# Mutating a minibinder against a Neisseria DUF4258 protein

The target was a DUF4258 domain-containing protein from Neisseria polysaccharea, possibly just one domain of it.

Target sequence: MYHNDTLQGGEMTKQEIIRQIRQAAASGKILYTQHAIERMQQREISRLMVVQCLLAGTSTRPAFHNTAHQTYECRISHYAAGTNYDVVAAISPQRPDAIIVTVINTDDRD

Starting minibinder, 71 residues: PPNEPLSWAEAEDLFDAVAREEGLDIEFSQLSDEESDAFMEAQNGVPEGETHRENFMRNARAWLARYRAAQ

The two are predicted to dock like this:
Amino acid sequence: MYHNDTLQGGEMTKQEIIRQIRQAAASGKILYTQHAIERMQQREISRLMVVQCLLAGTSTRPAFHNTAHQTYECRISHYAAGTNYDVVAAISPQRPDAIIVTVINTDDRD
Amino acid sequence: PPNEPLSWAEAEDLFDAVAREEGLDIEFSQLSDEESDAFMEAQNGVPEGETHRENFMRNARAWLARYRAAQ
Repeated sequence: MYHNDTLQGGEMTKQEIIRQIRQAAASGKILYTQHAIERMQQREISRLMVVQCLLAGTSTRPAFHNTAHQTYECRISHYAAGTNYDVVAAISPQRPDAIIVTVINTDDRD
Repeated sequence: PPNEPLSWAEAEDLFDAVAREEGLDIEFSQLSDEESDAFMEAQNGVPEGETHRENFMRNARAWLARYRAAQ
């Protein structure tokens, strides 16, 4: 029976996506969109907090696969500096970097 | 015009623009996890004849109408 692993150019699994995000963070290959920088400022989420989230955060949700751009967007949750927050990171199997799309403060979710 | 699924950033920007248009003080980032995930997942089932942007705006307007009614 053939496994749906993505080593041959099919869709990436959630496990592979998270692994690639952690590798990008560990090697310092993180890029920030202008949108993400603006939201980080507004929501008081630092670059250090972003790095910590990519390295150690958890993701329990499906990744969003943008087939037009061949990217995967993953929402990862973390707690640091007294704050609950999420980071949305995008990766592509063709690139080593992770691109920060936005950040979300989740402290006051009822 | 390109018919592509919206990224999280595009979804946030479009929802917030519609909310401001409607005069409502709510942002996409303030939605519950379940609701924001539902917006993104709905992009996997966009009806024929509708673009991703059109479908997202329709869903956003419907959500905001319910939100307004609950205020």

The site spanned strands, loops and a helical stretch of the target. Every structure and outcome here was predicted, and none was measured. All mutations were in the binder, each candidate being made from the best design so far. The starting design had no reliable binding pose.

## Leu31→Phe/Asp37→Thr

With Leu31→Phe/Asp37→Thr, the binder's predicted hold on the target loosened. A loop gained an aromatic ring and helix 2 lost a negative charge, but no dependable pose emerged to explain the decline.

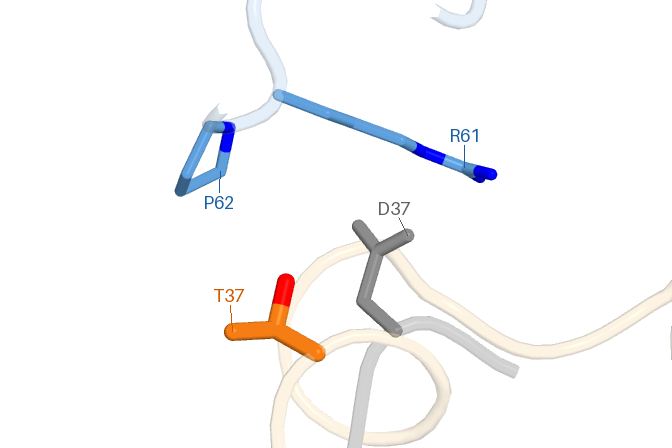
Asp37→Thr with target Arg61 and Pro62; in close-ups, old side chains are gray, new ones orange and target residues blue. These views use one predicted model apiece and draw its polar contacts as dashes; the description keeps to bonds found in a majority of the models.

## Glu12→Arg/Ser36→Asp

Predicted binding by the Glu12→Arg/Ser36→Asp variant trailed that of the starting design. Helix 1 had a charge reversed and helix 2 gained an acid, while the binder's placement stayed uncertain.

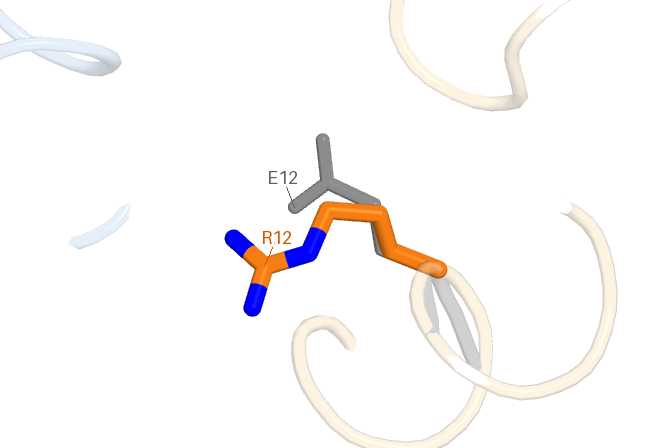
Glu12→Arg, with the old binder overlaid on the new pose and no target residue near enough to draw.

## Met40→Leu

Met40→Leu was expected to give a looser binder. A flexible hydrophobic side chain in helix 2 became a branched one, with no trustworthy contacts to interpret.

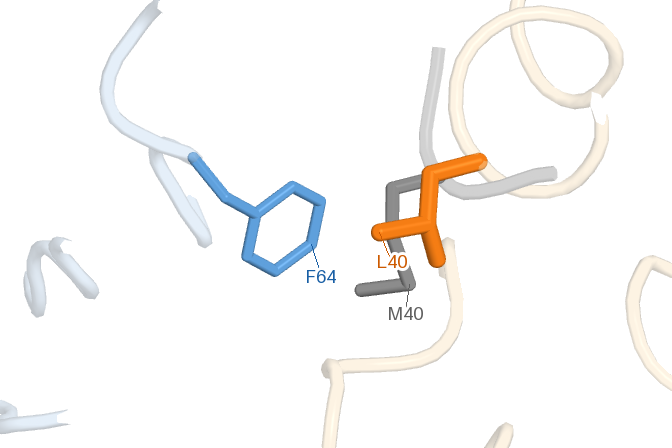
Met40→Leu with target Phe64.

## Leu31→Pro/His52→Tyr

Modelling of Leu31→Pro/His52→Tyr indicated impaired binding. Proline restricts a loop's backbone, and tyrosine added bulk to helix 3, but the pose remained unresolved.

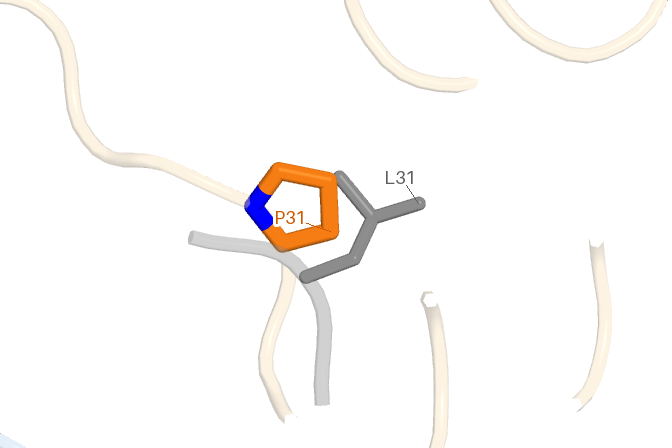
Leu31→Pro, with no target residue near enough to draw.

## Glu12→Gln/Asp37→Trp

With Glu12→Gln/Asp37→Trp in place, the binder was predicted to underperform the starting design. Helices 1 and 2 each lost an acid, and the binder still had no settled position.

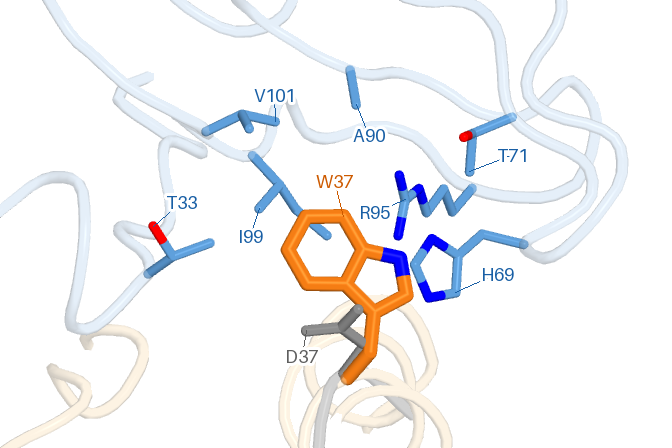
Asp37→Trp, with the old binder overlaid on the new pose, near target residues including His69, Thr71 and Val101.

## Ser7→Val/Met40→Leu

Ser7→Val/Met40→Leu weakened the modelled hold. Pairing a hydrophobic loop residue with the leucine tried earlier produced no credible pose either.

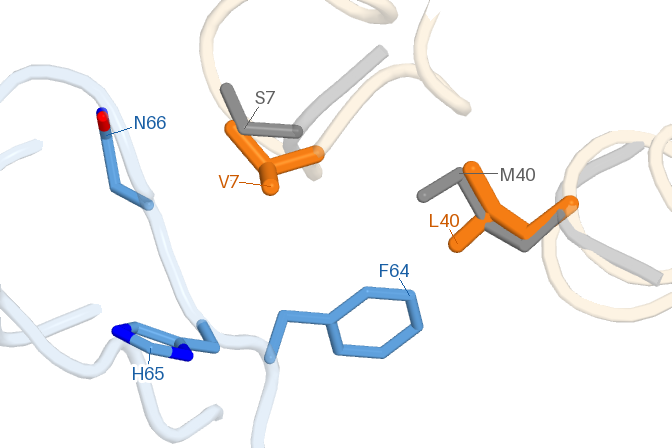
Ser7→Val/Met40→Leu, with the old binder overlaid on the new pose, beside target Phe64, His65 and Asn66.

## Glu4→Arg

Predicted binding by the Glu4→Arg variant resembled that of the starting design. This charge reversal in the N-terminal loop left the pose undetermined, and the starting design remained the best so far.

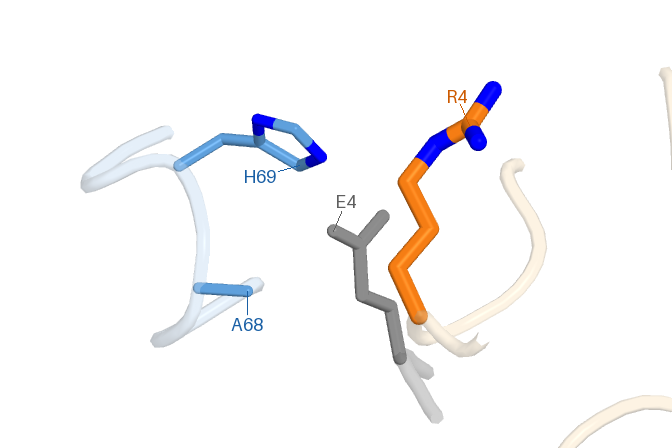
Glu4→Arg with target Ala68 and His69.

## Pro5→Gln

Pro5→Gln was expected to bind more tightly and became the best design so far. A reliable pose now appeared, in which the binder's Gln5 lay against target Phe64 and Asn66 and hydrogen-bonded to the backbone of target Thr67. Unlike proline, glutamine has a long, polar side chain, which probably helped anchor the N-terminal loop.

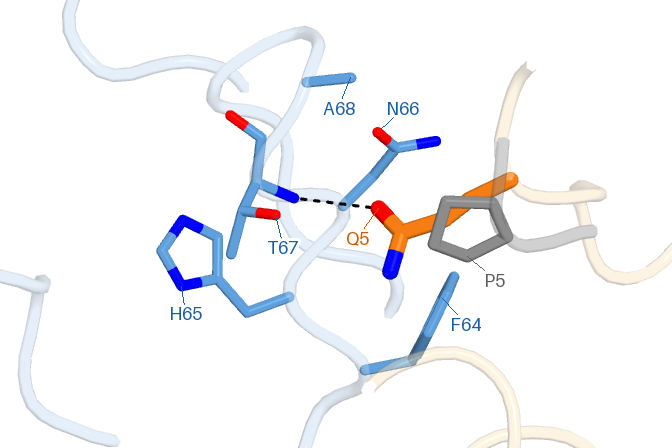
Pro5→Gln with target Phe64 through Ala68.

## Ser7→Glu/Asn44→Tyr

Modelling of Ser7→Glu/Asn44→Tyr indicated greatly improved binding, and both mutations were carried forward. In binder helix 2, Asn44 had only grazed target Phe64 and His65, whereas Tyr44 packed against Phe64 and hydrogen-bonded to the His65 backbone. Binder Ser29 and Asp33 also gained hydrogen bonds to target Arg43 and Arg75, respectively.

In the binder's loop, Ser7 had scarcely reached target Glu73, but Glu7 pressed against it, bringing like charges together. Tyrosine seemed the likelier source of the gain, although it was not tested alone.

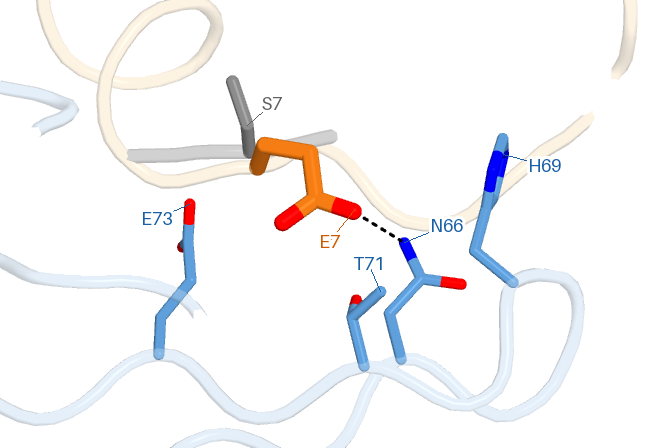
Ser7→Glu with target Asn66, His69, Thr71 and Glu73.

## Glu4→His/Glu41→Gln

With Glu4→His/Glu41→Gln in place, the binder was predicted to underperform the best design so far. Binder position 4 traded a hydrogen bond to target His69 for packing on Ala68, while position 41 in helix 2 stayed marginal to the interface. Binder Gln5 gained a hydrogen bond to target Thr67, but binder Glu34 lost its salt bridge to target Arg61. The losses may have outweighed the gains.

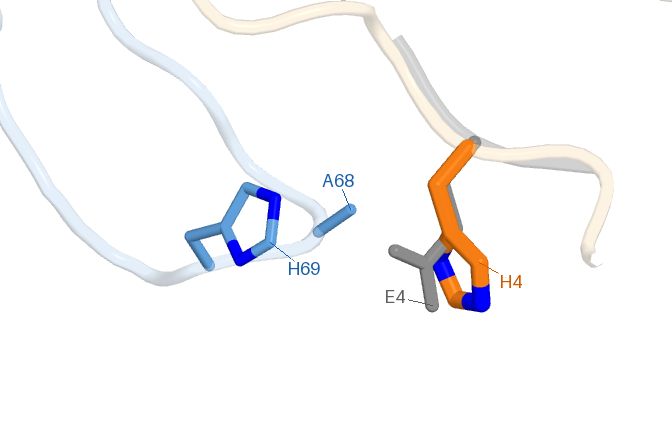
Glu4→His with target Ala68 and His69.

## Glu12→Val/Glu27→Ile

Glu12→Val/Glu27→Ile sharply loosened the predicted hold, and the pose became unreliable. Binder Glu12 had formed salt bridges with target Arg39 and Arg43 and hydrogen bonds with His35 and Thr102. Glu27, in a binder loop, had also paired with Arg43. Hydrophobic side chains could supply none of these interactions.

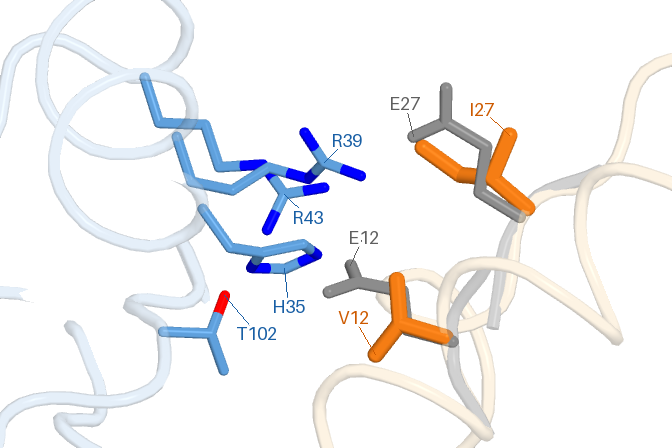
Glu12→Val/Glu27→Ile, overlaid on the earlier design's pose, with target His35, Arg39, Arg43 and Thr102.

## Glu12→Tyr

Predicted binding by the Glu12→Tyr variant fell far behind that of the best design so far. Changing this residue alone was enough to lose the defined pose. Tyrosine can hydrogen-bond, but it is bulky and neutral, suggesting that the target's arginines called for a carboxylate here.

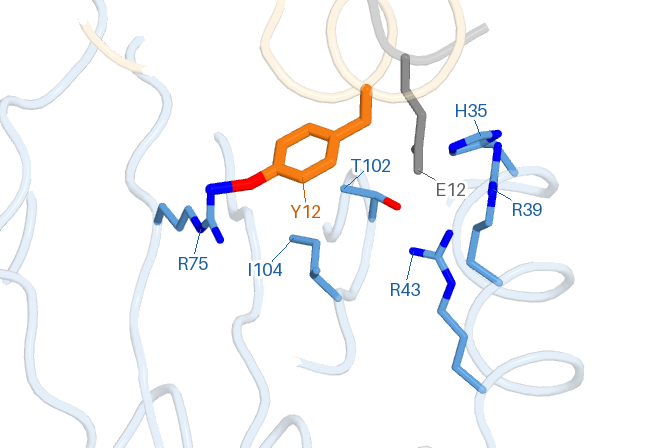
Glu12→Tyr with target residues including His35, Arg39, Arg43 and Thr102.

## Glu34→Asp/Tyr44→Leu

Glu34→Asp/Tyr44→Leu was expected to bind far more loosely, and no dependable pose survived. In binder helix 2, the shorter aspartate may have been unable to reach target Arg61 as Glu34 had. Leucine lacked the ring and hydroxyl that suited target Phe64 and the His65 backbone. Either change could have been responsible.

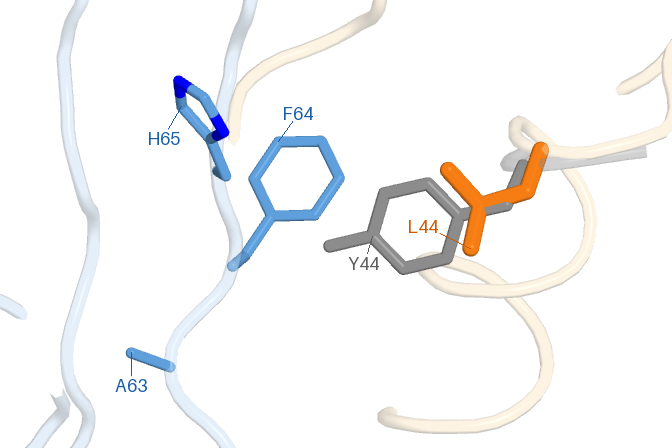
Tyr44→Leu with target Ala63, Phe64 and His65.

## Glu4→His/Glu7→Ser

Modelling of Glu4→His/Glu7→Ser indicated improved binding, making this the best design so far. Binder His4 again packed on target Ala68 in place of the His69 hydrogen bond, and binder Gln5 again bonded to Thr67. The restored Ser7 only brushed target Asn66 and Glu73. Binder Asp33 lost its backbone hydrogen bond to target Arg75.

Because His4 had also appeared in a losing candidate, relief of the repulsion with Glu73 was a plausible, though unisolated, explanation.

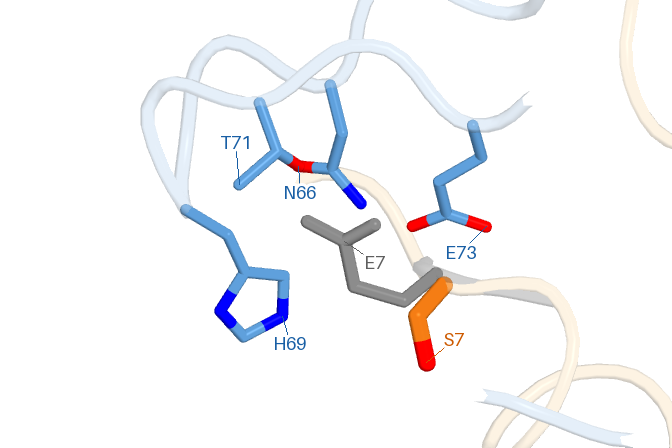
Glu7→Ser with target Asn66, His69, Thr71 and Glu73.

## Glu10→Asp/Glu41→Gln

With Glu10→Asp/Glu41→Gln in place, the binder was predicted to outperform the best design so far, and both mutations were kept. In binder helix 1, Glu10 had skimmed target His69, whereas Asp10 made no lasting contact. Binder Gln41 lightly touched target Ala63 as well as Pro62. These small shifts did not explain the gain.

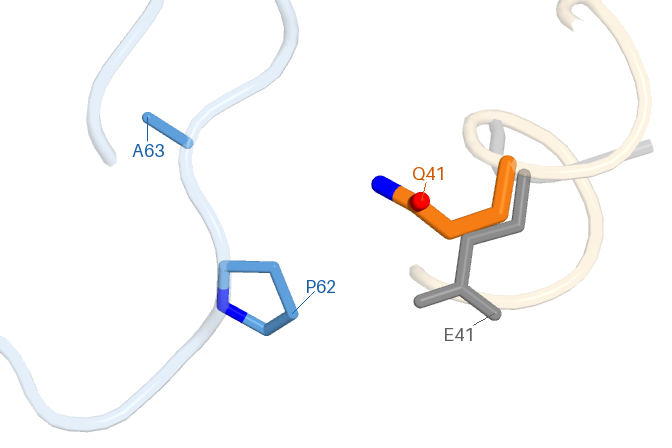
Glu41→Gln with target Pro62 and Ala63.

## Glu34→Lys/Asp37→Pro

With Glu34→Lys/Asp37→Pro, the modelled hold loosened greatly. Binder Glu34 had by then only grazed target Arg61, and Lys34 made no steady contact. Pro37 still packed on Arg61 but lacked Asp37's salt bridge, and may have distorted helix 2. Binder Asp33 switched its salt bridges from target Arg75 and Arg109 to Arg61, also moving clear of target Asp86. A less acidic helix probably suited this arginine-rich patch poorly.

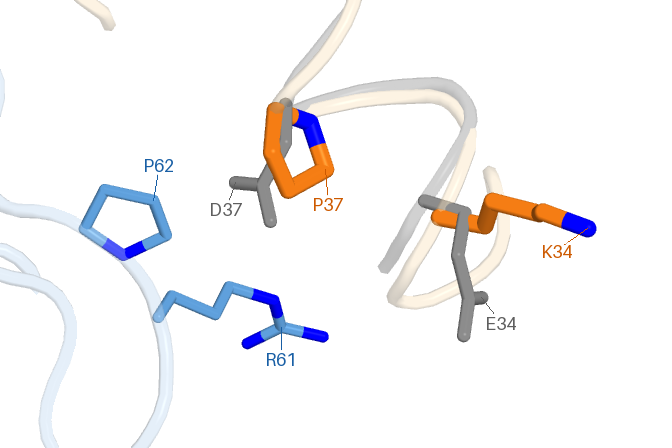
Glu34→Lys/Asp37→Pro with target Arg61 and Pro62.

## Ser7→Glu/Glu34→Lys

Predicted binding by the Ser7→Glu/Glu34→Lys variant trailed that of the best design so far by a wide margin. Binder Glu7 again crowded target Glu73, while Lys34 lost the light contact with target Arg61. Binder Ser36 lost its hydrogen bond to target Arg75. New contacts from binder His4 to target His69 and binder Asp33 to target Arg61 evidently did not compensate. Both mutations introduced a charge like that of nearby target residues, so either may have hurt.

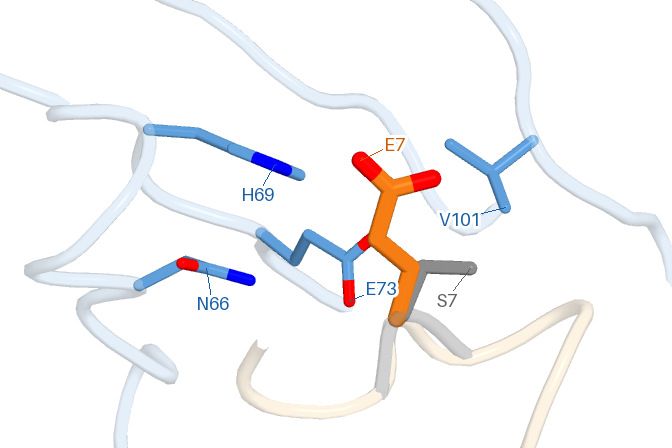
Ser7→Glu with target Asn66, His69, Glu73 and Val101.

## Ser32→Asn/Tyr44→Pro

Ser32→Asn/Tyr44→Pro was expected to give a much looser binder. Binder loop position 32 made only glancing contact with target Arg109 before and after. Pro44 lost tyrosine's hold on target Phe64 and His65, the likelier cause of the decline. Binder Asp33 and Ser36 gained bonds to target Arg61, while Asp33 lost its salt bridge to Arg75.

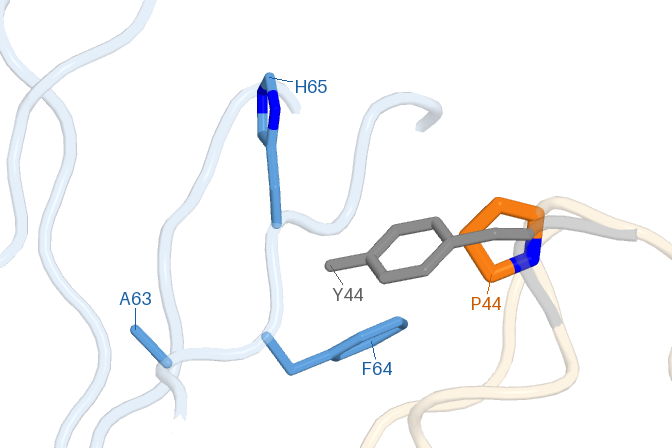
Tyr44→Pro with target Ala63, Phe64 and His65.

## The resulting design

The overall best design carried Glu4→His/Pro5→Gln/Glu10→Asp/Glu41→Gln/Asn44→Tyr. It had a confidently modelled interface and was predicted to bind far better than the starting design.

Final sequence: PPNHQLSWADAEDLFDAVAREEGLDIEFSQLSDEESDAFMQAQYGVPEGETHRENFMRNARAWLARYRAAQ

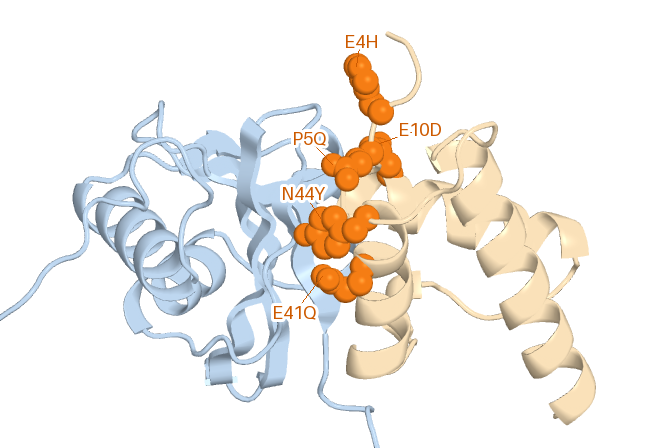
The whole final complex, with the target pale blue, the binder pale orange and side chains differing from the start as orange spheres.

## What the target wants from a binder

The predictions favored acids facing the target's arginines. Binder Glu12 had the clearest support, bridging target Arg39 and Arg43, with binder Asp13 and Glu27 alongside. On helix 2, binder Asp33 paired with target Arg75 and Arg109, and Asp37 with Arg61. The small hydroxyl side chains of binder Ser29 and Ser36 added hydrogen bonds to Arg43 and Arg75.

Around target Phe64, the predictions favored side chains that both packed and hydrogen-bonded to the nearby backbone, namely binder Gln5 and Tyr44. Binder Met40 and Gln43 packed there too. Binder Trp8, never mutated, lay against target Glu73, Arg75, Val88 and Ile104.

The models argued against replacing binder Glu12 with an uncharged residue and against proline at position 5. Less certainly, since these changes came in pairs, they disfavored losing Tyr44, placing lysine at 34 or proline at 37, and putting an acid at 7, where a small neutral side chain appeared to suit target Glu73 better.